# Fitting an antibody Fv to an excisionase-family DNA-binding domain

A binder at this site had to accommodate long, positively charged arginines, exposed hydrophobic side chains, and glycines that offer little besides backbone. Covering such a surface costs its polar groups their water, so they need new partners. The target was the excisionase-family DNA binding domain-containing protein of Pelosinus propionicus DSM 13327.

Target: MPIKSPFLNVKETAEYLNIPLSRAAWAVGGIKFPAIQFGSHWRIHKEKLDEWVKENPAFLAELRAPLRGREQHGD

Starting Fv: VH: QVQLQESGAELVRPGASVKLSCKASGYTFTDDWMNWVKQRPGQGLEWIGNIFPGDGDINYNQKFKDKATLTVDKSSNTAYIQLSSPTSEDSAVYYCTRQSSAFDYWGQGTTLTVSA VL: DIQLTQSPALMSASPGEKVTMTCSASSSVRYMYWYQQKPRSSPKPWIYLTSKLASGVPARFSGSGSGTSYSLTISSMEAEDAATYYCQQRSNYTLTFGGGTKLELK

Computed backbone of the complex, before any changes:
Amino acid sequence: MPIKSPFLNVKETAEYLNIPLSRAAWAVGGIKFPAIQFGSHWRIHKEKLDEWVKENPAFLAELRAPLRGREQHGD
Amino acid sequence: QVQLQESGAELVRPGASVKLSCKASGYTFTDDWMNWVKQRPGQGLEWIGNIFPGDGDINYNQKFKDKATLTVDKSSNTAYIQLSSPTSEDSAVYYCTRQSSAFDYWGQGTTLTVSA
Amino acid sequence: DIQLTQSPALMSASPGEKVTMTCSASSSVRYMYWYQQKPRSSPKPWIYLTSKLASGVPARFSGSGSGTSYSLTISSMEAEDAATYYCQQRSNYTLTFGGGTKLELK
Repeated sequence: MPIKSPFLNVKETAEYLNIPLSRAAWAVGGIKFPAIQFGSHWRIHKEKLDEWVKENPAFLAELRAPLRGREQHGD
Repeated sequence: QVQLQESGAELVRPGASVKLSCKASGYTFTDDWMNWVKQRPGQGLEWIGNIFPGDGDINYNQKFKDKATLTVDKSSNTAYIQLSSPTSEDSAVYYCTRQSSAFDYWGQGTTLTVSA
Repeated sequence: DIQLTQSPALMSASPGEKVTMTCSASSSVRYMYWYQQKPRSSPKPWIYLTSKLASGVPARFSGSGSGTSYSLTISSMEAEDAATYYCQQRSNYTLTFGGGTKLELK
């Protein structure tokens, strides 16, 4: 039986927060996001993430904003 | 083994749009940001922007927002940078690089020369 | 944007000397990254996560710092260490490089 981890990887974090994978991959390196790096992998403690969500509604809203590909070119 | 293979050197006239490529292998192309970096002869590194191949999200350095267009082709694991209306200021080596905290990989660089 | 200022822009050192170069950020960053570049070559990842050495980097190199002040140190200069070193940060959805420190063999 695998040991159940209290940590999420980047993909699981994107699913948990309902944000695009690109935004999760970017956010984990940011000073405002509760992630730790273990070797080449990011780990996000679920309980700290829940606290972060409560404390950072505006930043979470930014992570959920529409993708900027086309808009970055002209608008 | 992660590899980023960039296209060959380009010589263009001012104003002639140019598109440089970066082919990725050895990792899942859609899982990491691809970055582009400019280096003029004898000068430092300038970040141009990045693109996430998996969903197309893009960030640009504001300096390059009206100069560079980043795209990807997921079927060929290739990232592109298109430079509009090139001038002599755009003559530089252009690198693609994958951003990871443990293992950053760089292409070999593409030299772009814009001449009259 | 977080601006990175590297000091000094140019320095030289004799074999065996201790070398320290700095990177100052205009606001706090979580981690600093360092790259080594030699002429006609792509930059190489050198130091990750402020203090972790990339694969193949000699143990004489070290990185340290926090907040807005970071440094790269060579405990004993060797000829092969002559290169340009760039610091880099990734915060607020942008990446920024410092202007570089060129280290020459004296």

Every structure and binding outcome here was a computational estimate, and none was measured. Binder residues are marked HC (heavy chain) or LC (light chain), and unmarked residues belong to the target. Numbering is sequential along each chain. Each trial modified the best design so far, the incumbent, and was compared with it.

## HC CDR2 and LC CDR1

Trial 1 combined HC D57E, HC N59E, LC R30V and LC Y48N, and gave a better predicted binder. HC E57 kept the aspartate's hydrogen bond to S22 and salt bridge with R23, while HC E59 replaced a hydrogen bond to R68 with a salt bridge. Long acidic side chains plausibly suited these flexible arginines. LC V30 gave up the arginine's backbone hydrogen bonds and lay against I31 and K32, and LC position 48 made no lasting contact either way. The pose also shifted, with LC Y33 gaining a bond to the G29 backbone. No single substitution could be credited, and all four were carried forward.

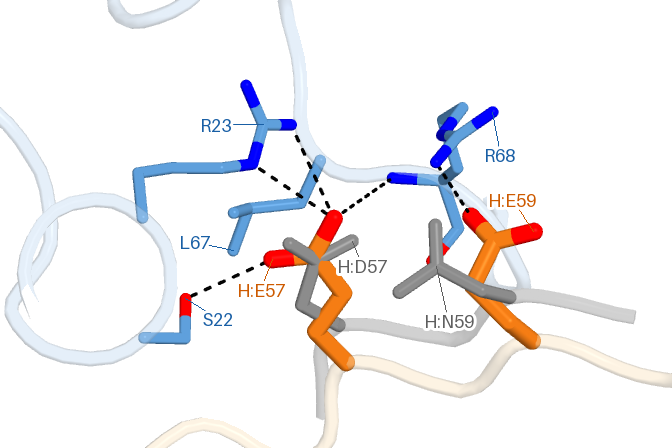
HC D57E and HC N59E near S22, R23, L67 and R68, with old side chains gray, new ones orange and target residues blue. In every panel, a dashed line is a polar contact in that particular model; some don't hold up in repeat predictions, and the text doesn't count them.

## Around the helix bearing S22 and W26

In trial 2, HC F52I, HC D55P, LC Y33H and LC R90N were predicted to destabilize the complex severely. HC F52 had covered L21, S22 and A25, HC D55 had hydrogen-bonded to S22, and LC Y33 and LC R90 had bonded to the backbone between W26 and G29. The variant could not be placed reliably, but proline lacks a polar side chain, and histidine and asparagine may have been too short.

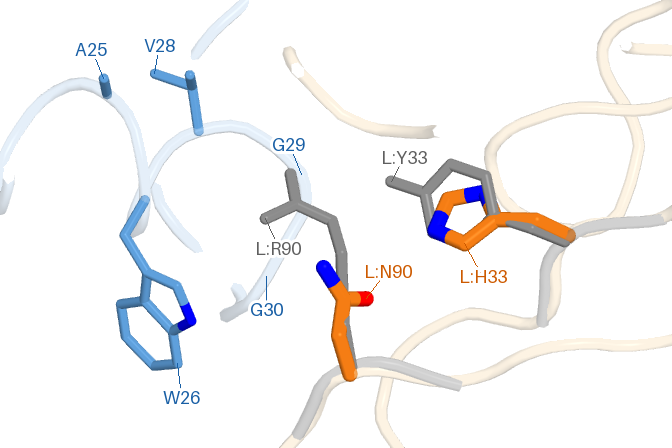
LC R90N and LC Y33H laid onto the earlier pose, near W26, V28 and G29.

HC W33L with HC F52I, trial 3, made a far poorer predicted binder, again without a dependable pose. The tryptophan had rested on S22, A25 and W26 while hydrogen-bonding to the S22 backbone. Aliphatic replacements remained hydrophobic but offered neither flat rings nor an indole NH.

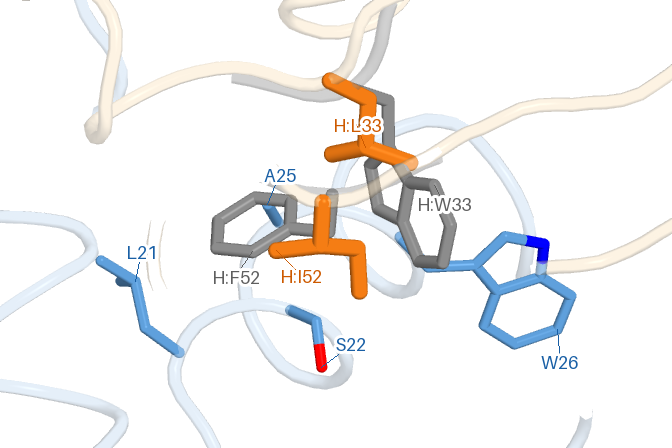
HC W33L and HC F52I laid onto the earlier pose, near L21, S22, A25 and W26.

Trial 4 introduced HC W33N, LC Y31R, LC S91A and LC Y93D, and predicted binding fell sharply. LC Y31 had lain on G29, LC Y93 on R23, W26 and R68, and LC S91 had only grazed G30. The new placement was uncertain. Asparagine can donate a hydrogen bond, but removing three aromatic rings probably sacrificed too much surface.

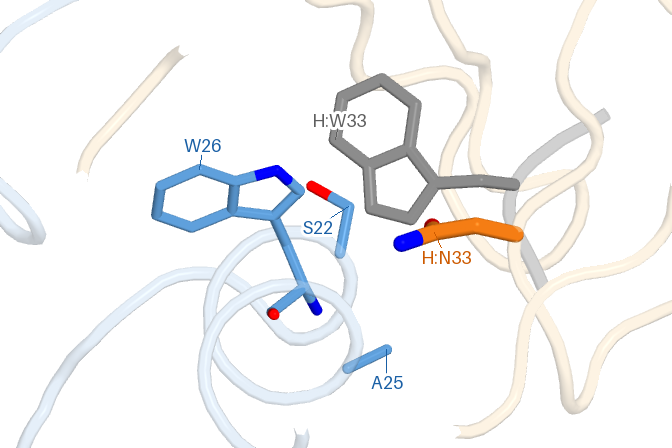
HC W33N beside S22, A25 and W26.

A much poorer predicted binder also came from trial 5, HC F52L with HC S100A, which had no trustworthy pose. HC S100 had bonded to W42 through its backbone, which alanine retains, so suspicion fell more on losing the ring over L21 and S22.

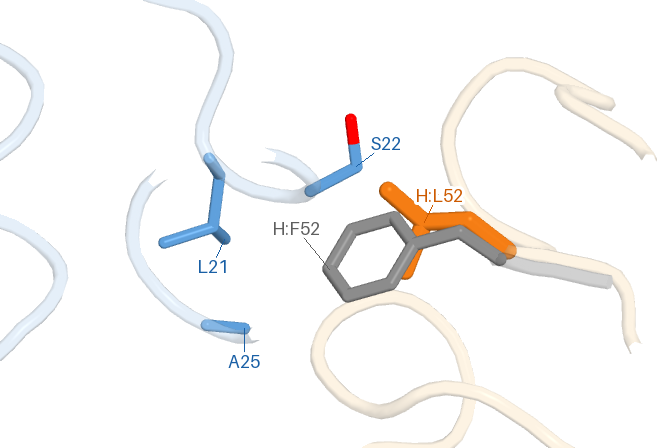
HC F52L laid onto the earlier pose, near L21, S22 and A25.

## HC CDR2 and the target's C-terminal loop

Trial 6, HC D55N with HC I58Q, was predicted to stabilize the complex. HC N55 preserved the S22 hydrogen bond and L67 contact, so these needed no charge. HC Q58 kept the main-chain pairing with R68 and extended its packing from G69 to R70, a neighbor that a long polar side chain may suit better than isoleucine. HC E57 also gained a salt bridge with R68, although HC F52 left A25. Both substitutions entered the incumbent.

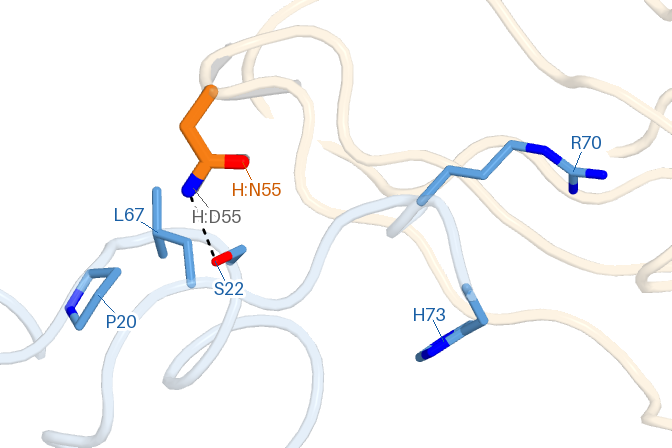
HC D55N near S22 and L67.

Trial 7 restored starting residues through HC N55D, HC E57D, HC Q58I and LC V30R, producing a far poorer predicted binder. HC D57 still paired with both R23 and R68, and LC R30 regained backbone bonds to F33 and A35. However, the pose moved, HC position 58 lost R70, and LC Y31 and LC Y33 lost G29. Salt bridges alone apparently did not make up for the altered fit.

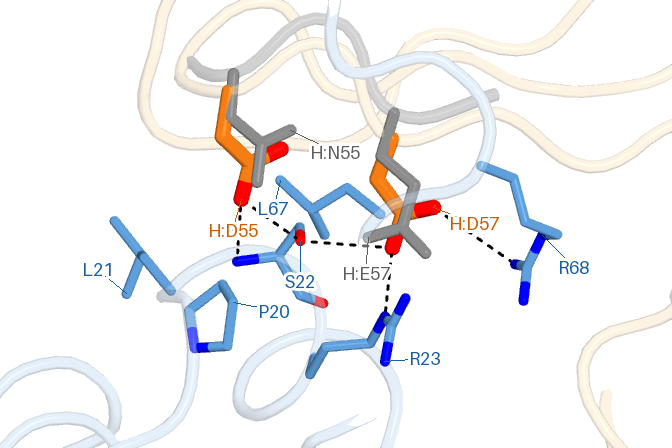
HC E57D and HC N55D near S22, R23, L67 and R68.

## The CDR3 loops and their neighbors

LC Y31F and LC R90L, in trial 8, were predicted to destabilize the complex greatly, leaving its arrangement unresolved. Phenylalanine retained the ring that had met G29. Leucine, however, could not replace the arginine's hydrogen bonds to the W26, V28 and G29 backbone, making it the likelier culprit.

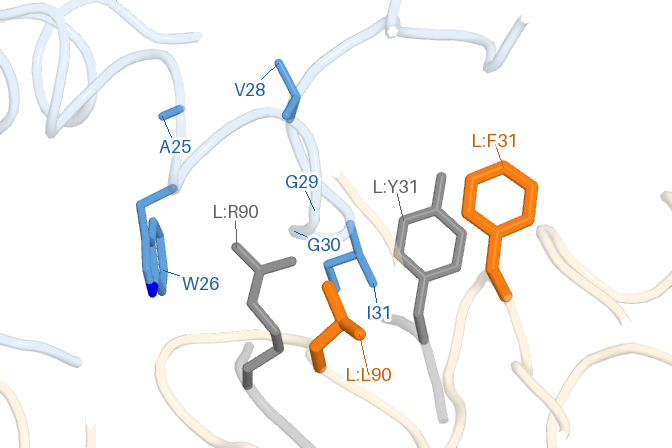
LC R90L and LC Y31F near W26, V28, G29 and G30.

Trial 9 paired HC F52T with HC S100F and yielded a much poorer predicted binder that could not be positioned with confidence. Threonine offered less cover for L21 and S22, while phenylalanine may have crowded the spot where the HC S100 backbone met W42.

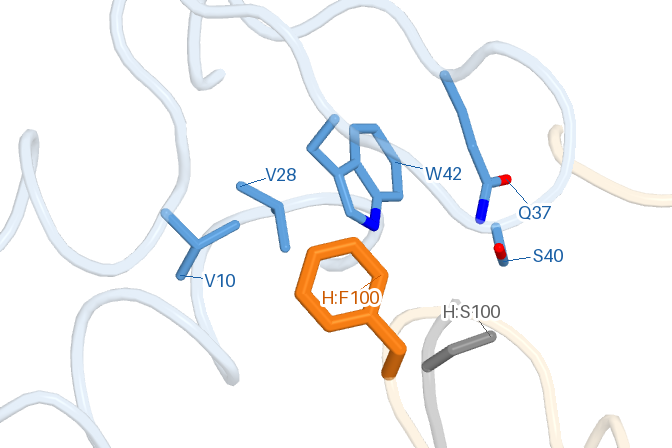
HC S100F laid onto the earlier pose, near Q37, S40 and W42.

With LC Y33W and LC Y93S in trial 10, predicted binding dropped steeply, and no reliable pose emerged. Tryptophan lacked the hydroxyl that had presumably bonded to G29, and serine was probably too small to span W26, E62 and R68 as LC Y93 had.

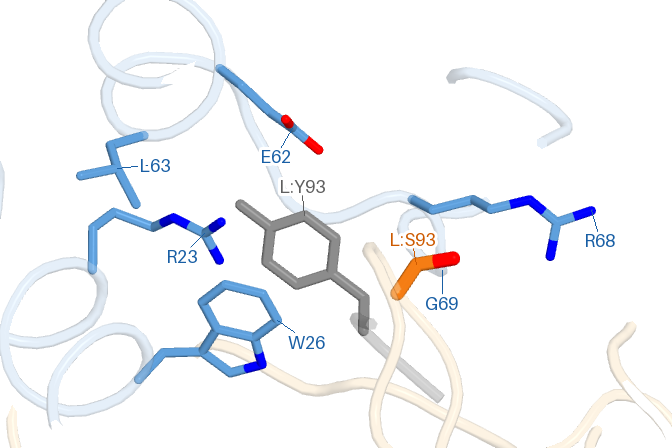
LC Y93S near W26, E62 and R68.

Trial 11 made HC Q99N and LC N92S, and the result was a better predicted binder. Both original residues had only brushed W26. HC N99 had no persistent contact, whereas LC S92 hydrogen-bonded to W26 through its own backbone. LC R90 added bonds to A25 and W26, and LC S91 bonded to the G30 backbone. Smaller side chains may have let LC CDR3 settle closer, outweighing lost packing by HC W33 on A25 and W26 and by HC S101 on W42. The pair was carried forward.

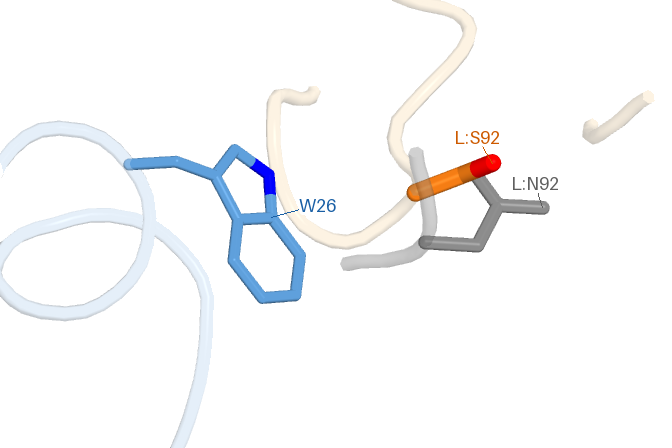
LC N92S beside W26.

In trial 12, LC Y33D and LC S91G were predicted to destabilize the complex heavily. The variant's pose was unclear, but the side chains that had bonded to the G29 and G30 backbone were both gone. Aspartate is a poor partner for carbonyl oxygens, and glycine may have loosened the loop.

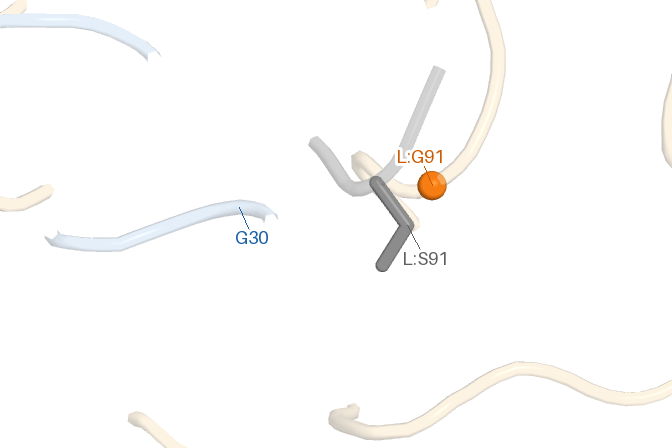
LC S91G laid onto the earlier pose, beside G30.

## The arginine patch and LC CDR3

Trial 13 brought together HC W33L, HC E57K, HC Q58T and LC T94I, giving a far poorer predicted binder with no credible pose. Lysine put positive charge where glutamate had paired with R23 and R68, which probably caused repulsion. The indole on S22 and the glutamine against R70 were also removed, while LC T94 had made no lasting contact.

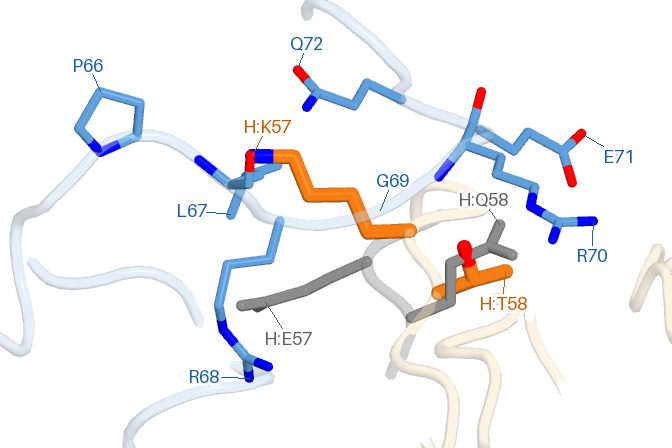
HC E57K and HC Q58T laid onto the earlier pose, near L67, R68, G69 and R70.

HC E57T with LC S91G, trial 14, was likewise a much poorer predicted binder, its placement doubtful. Neutral threonine could form neither salt bridge, and glycine could not supply the hydroxyl for G30. Either loss might have been responsible.

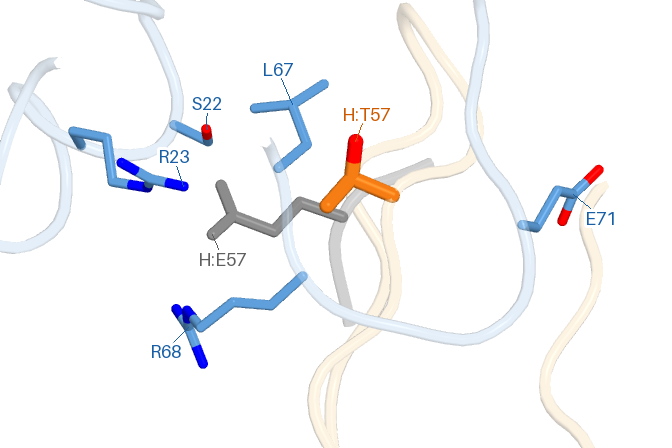
HC E57T laid onto the earlier pose, near S22, R23 and R68.

For trial 15, HC Q58N and LC R90S, the prediction was a strongly destabilized complex of uncertain geometry. Both shortened a side chain, one that had reached R70 and one that had bonded to the A25 and W26 backbone. Serine's failure to stand in here suggested that polarity without length was insufficient.

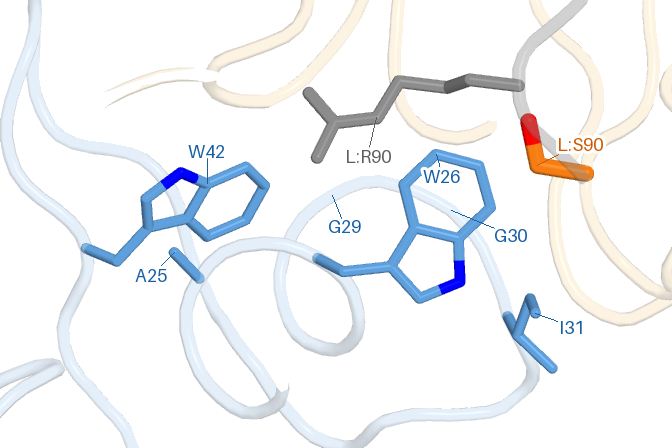
LC R90S near A25, W26 and G29.

## The S22 contact and HC CDR3

Trial 16 combined HC N55Q and HC S101G into a poorer predicted binder. HC Q55 still bonded to S22 but traded L67 for P20 and L21. HC S101 had packed against Q37 and S40 and bonded to Q37 through its backbone, whereas glycine merely skimmed V28 and W42. Losing that hold on the strand was a plausible cost.

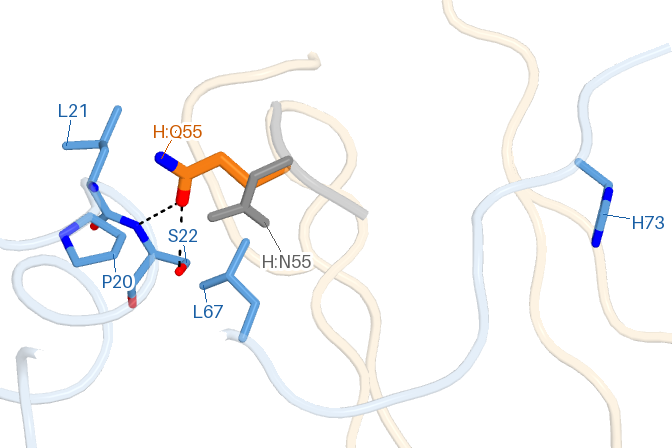
HC N55Q near P20, L21, S22 and L67.

HC N55L, HC G56S, LC S91A and LC S92N, in trial 17, were predicted to destabilize the complex markedly, and no convincing pose was found. Leucine and alanine could not provide the side-chain bonds to S22 and G30. HC G56 had scarcely touched the target, but its flexibility may have shaped the loop, and LC N92 restored bulk beside W26.

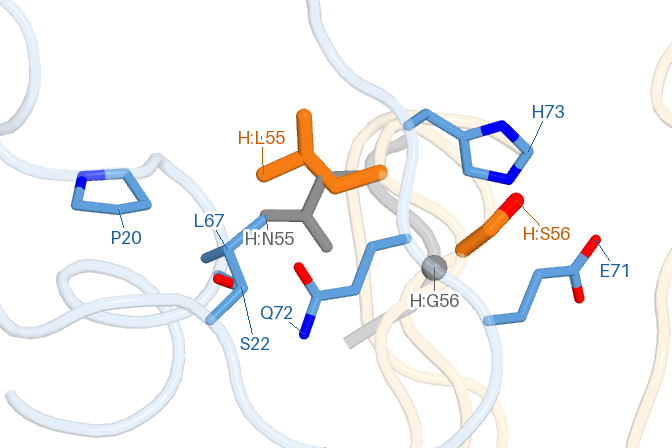
HC N55L and HC G56S laid onto the earlier pose, near S22, L67 and E71.

Trial 18, HC F52Y with HC S101G, was a far poorer predicted binder. Tyrosine still covered L21 and S22, glycine again lost Q37 and S40, and the LC R90 bonds moved from A25 toward V28 and G29. The contacts did not explain why this fared worse than trial 16.

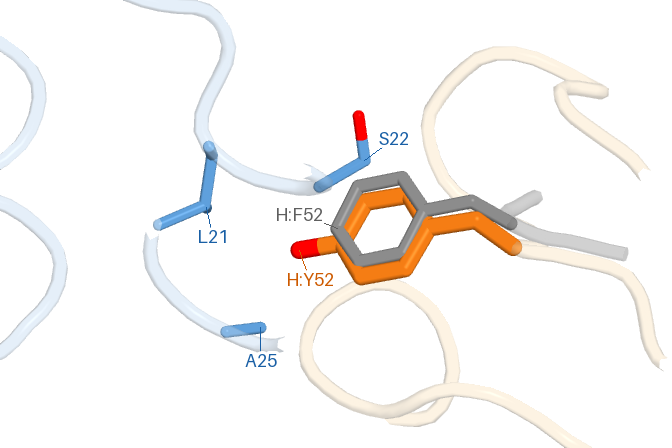
HC F52Y beside L21, S22 and A25.

## What the target wanted

The best design came from trial 11 and was a far better predicted binder than the start, with a confidently modelled interface. It carried HC D55N, HC D57E, HC I58Q, HC N59E, HC Q99N, LC R30V, LC Y48N and LC N92S.

Final Fv: VH: QVQLQESGAELVRPGASVKLSCKASGYTFTDDWMNWVKQRPGQGLEWIGNIFPGNGEQEYNQKFKDKATLTVDKSSNTAYIQLSSPTSEDSAVYYCTRNSSAFDYWGQGTTLTVSA VL: DIQLTQSPALMSASPGEKVTMTCSASSSVVYMYWYQQKPRSSPKPWINLTSKLASGVPARFSGSGSGTSYSLTISSMEAEDAATYYCQQRSSYTLTFGGGTKLELK

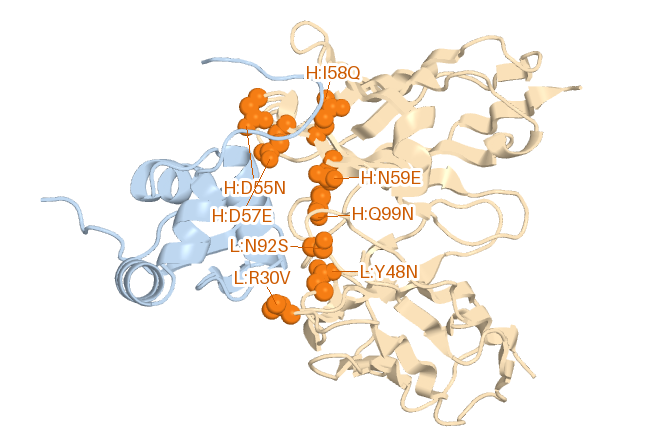
The final complex, with the target pale blue, the binder pale orange and side chains that differ from the start as orange spheres.

Because substitutions came in groups, preferences at individual positions remained inferences. Around L21 and S22, the predictions favored the aromatic HC W33 and HC F52, with a compact hydrogen-bonding partner in HC N55. The arginine patch suited glutamates at HC 57 and HC 59, with the long, polar HC Q58 alongside R70.

The backbone from A25 to G30 called for well-placed donors in LC R90, LC Y33 and LC S91. Nearby, the favored arrangement had a small LC S92, the LC Y93 ring against W26, and a compact LC V30 against I31. Serines at HC 100 and HC 101 fitted beside W42 and Q37.

The predictions argued against shrinking the aromatic contacts, shortening LC R90, neutralizing or reversing the charge of HC E57, and replacing LC S91 or HC S101 with glycine.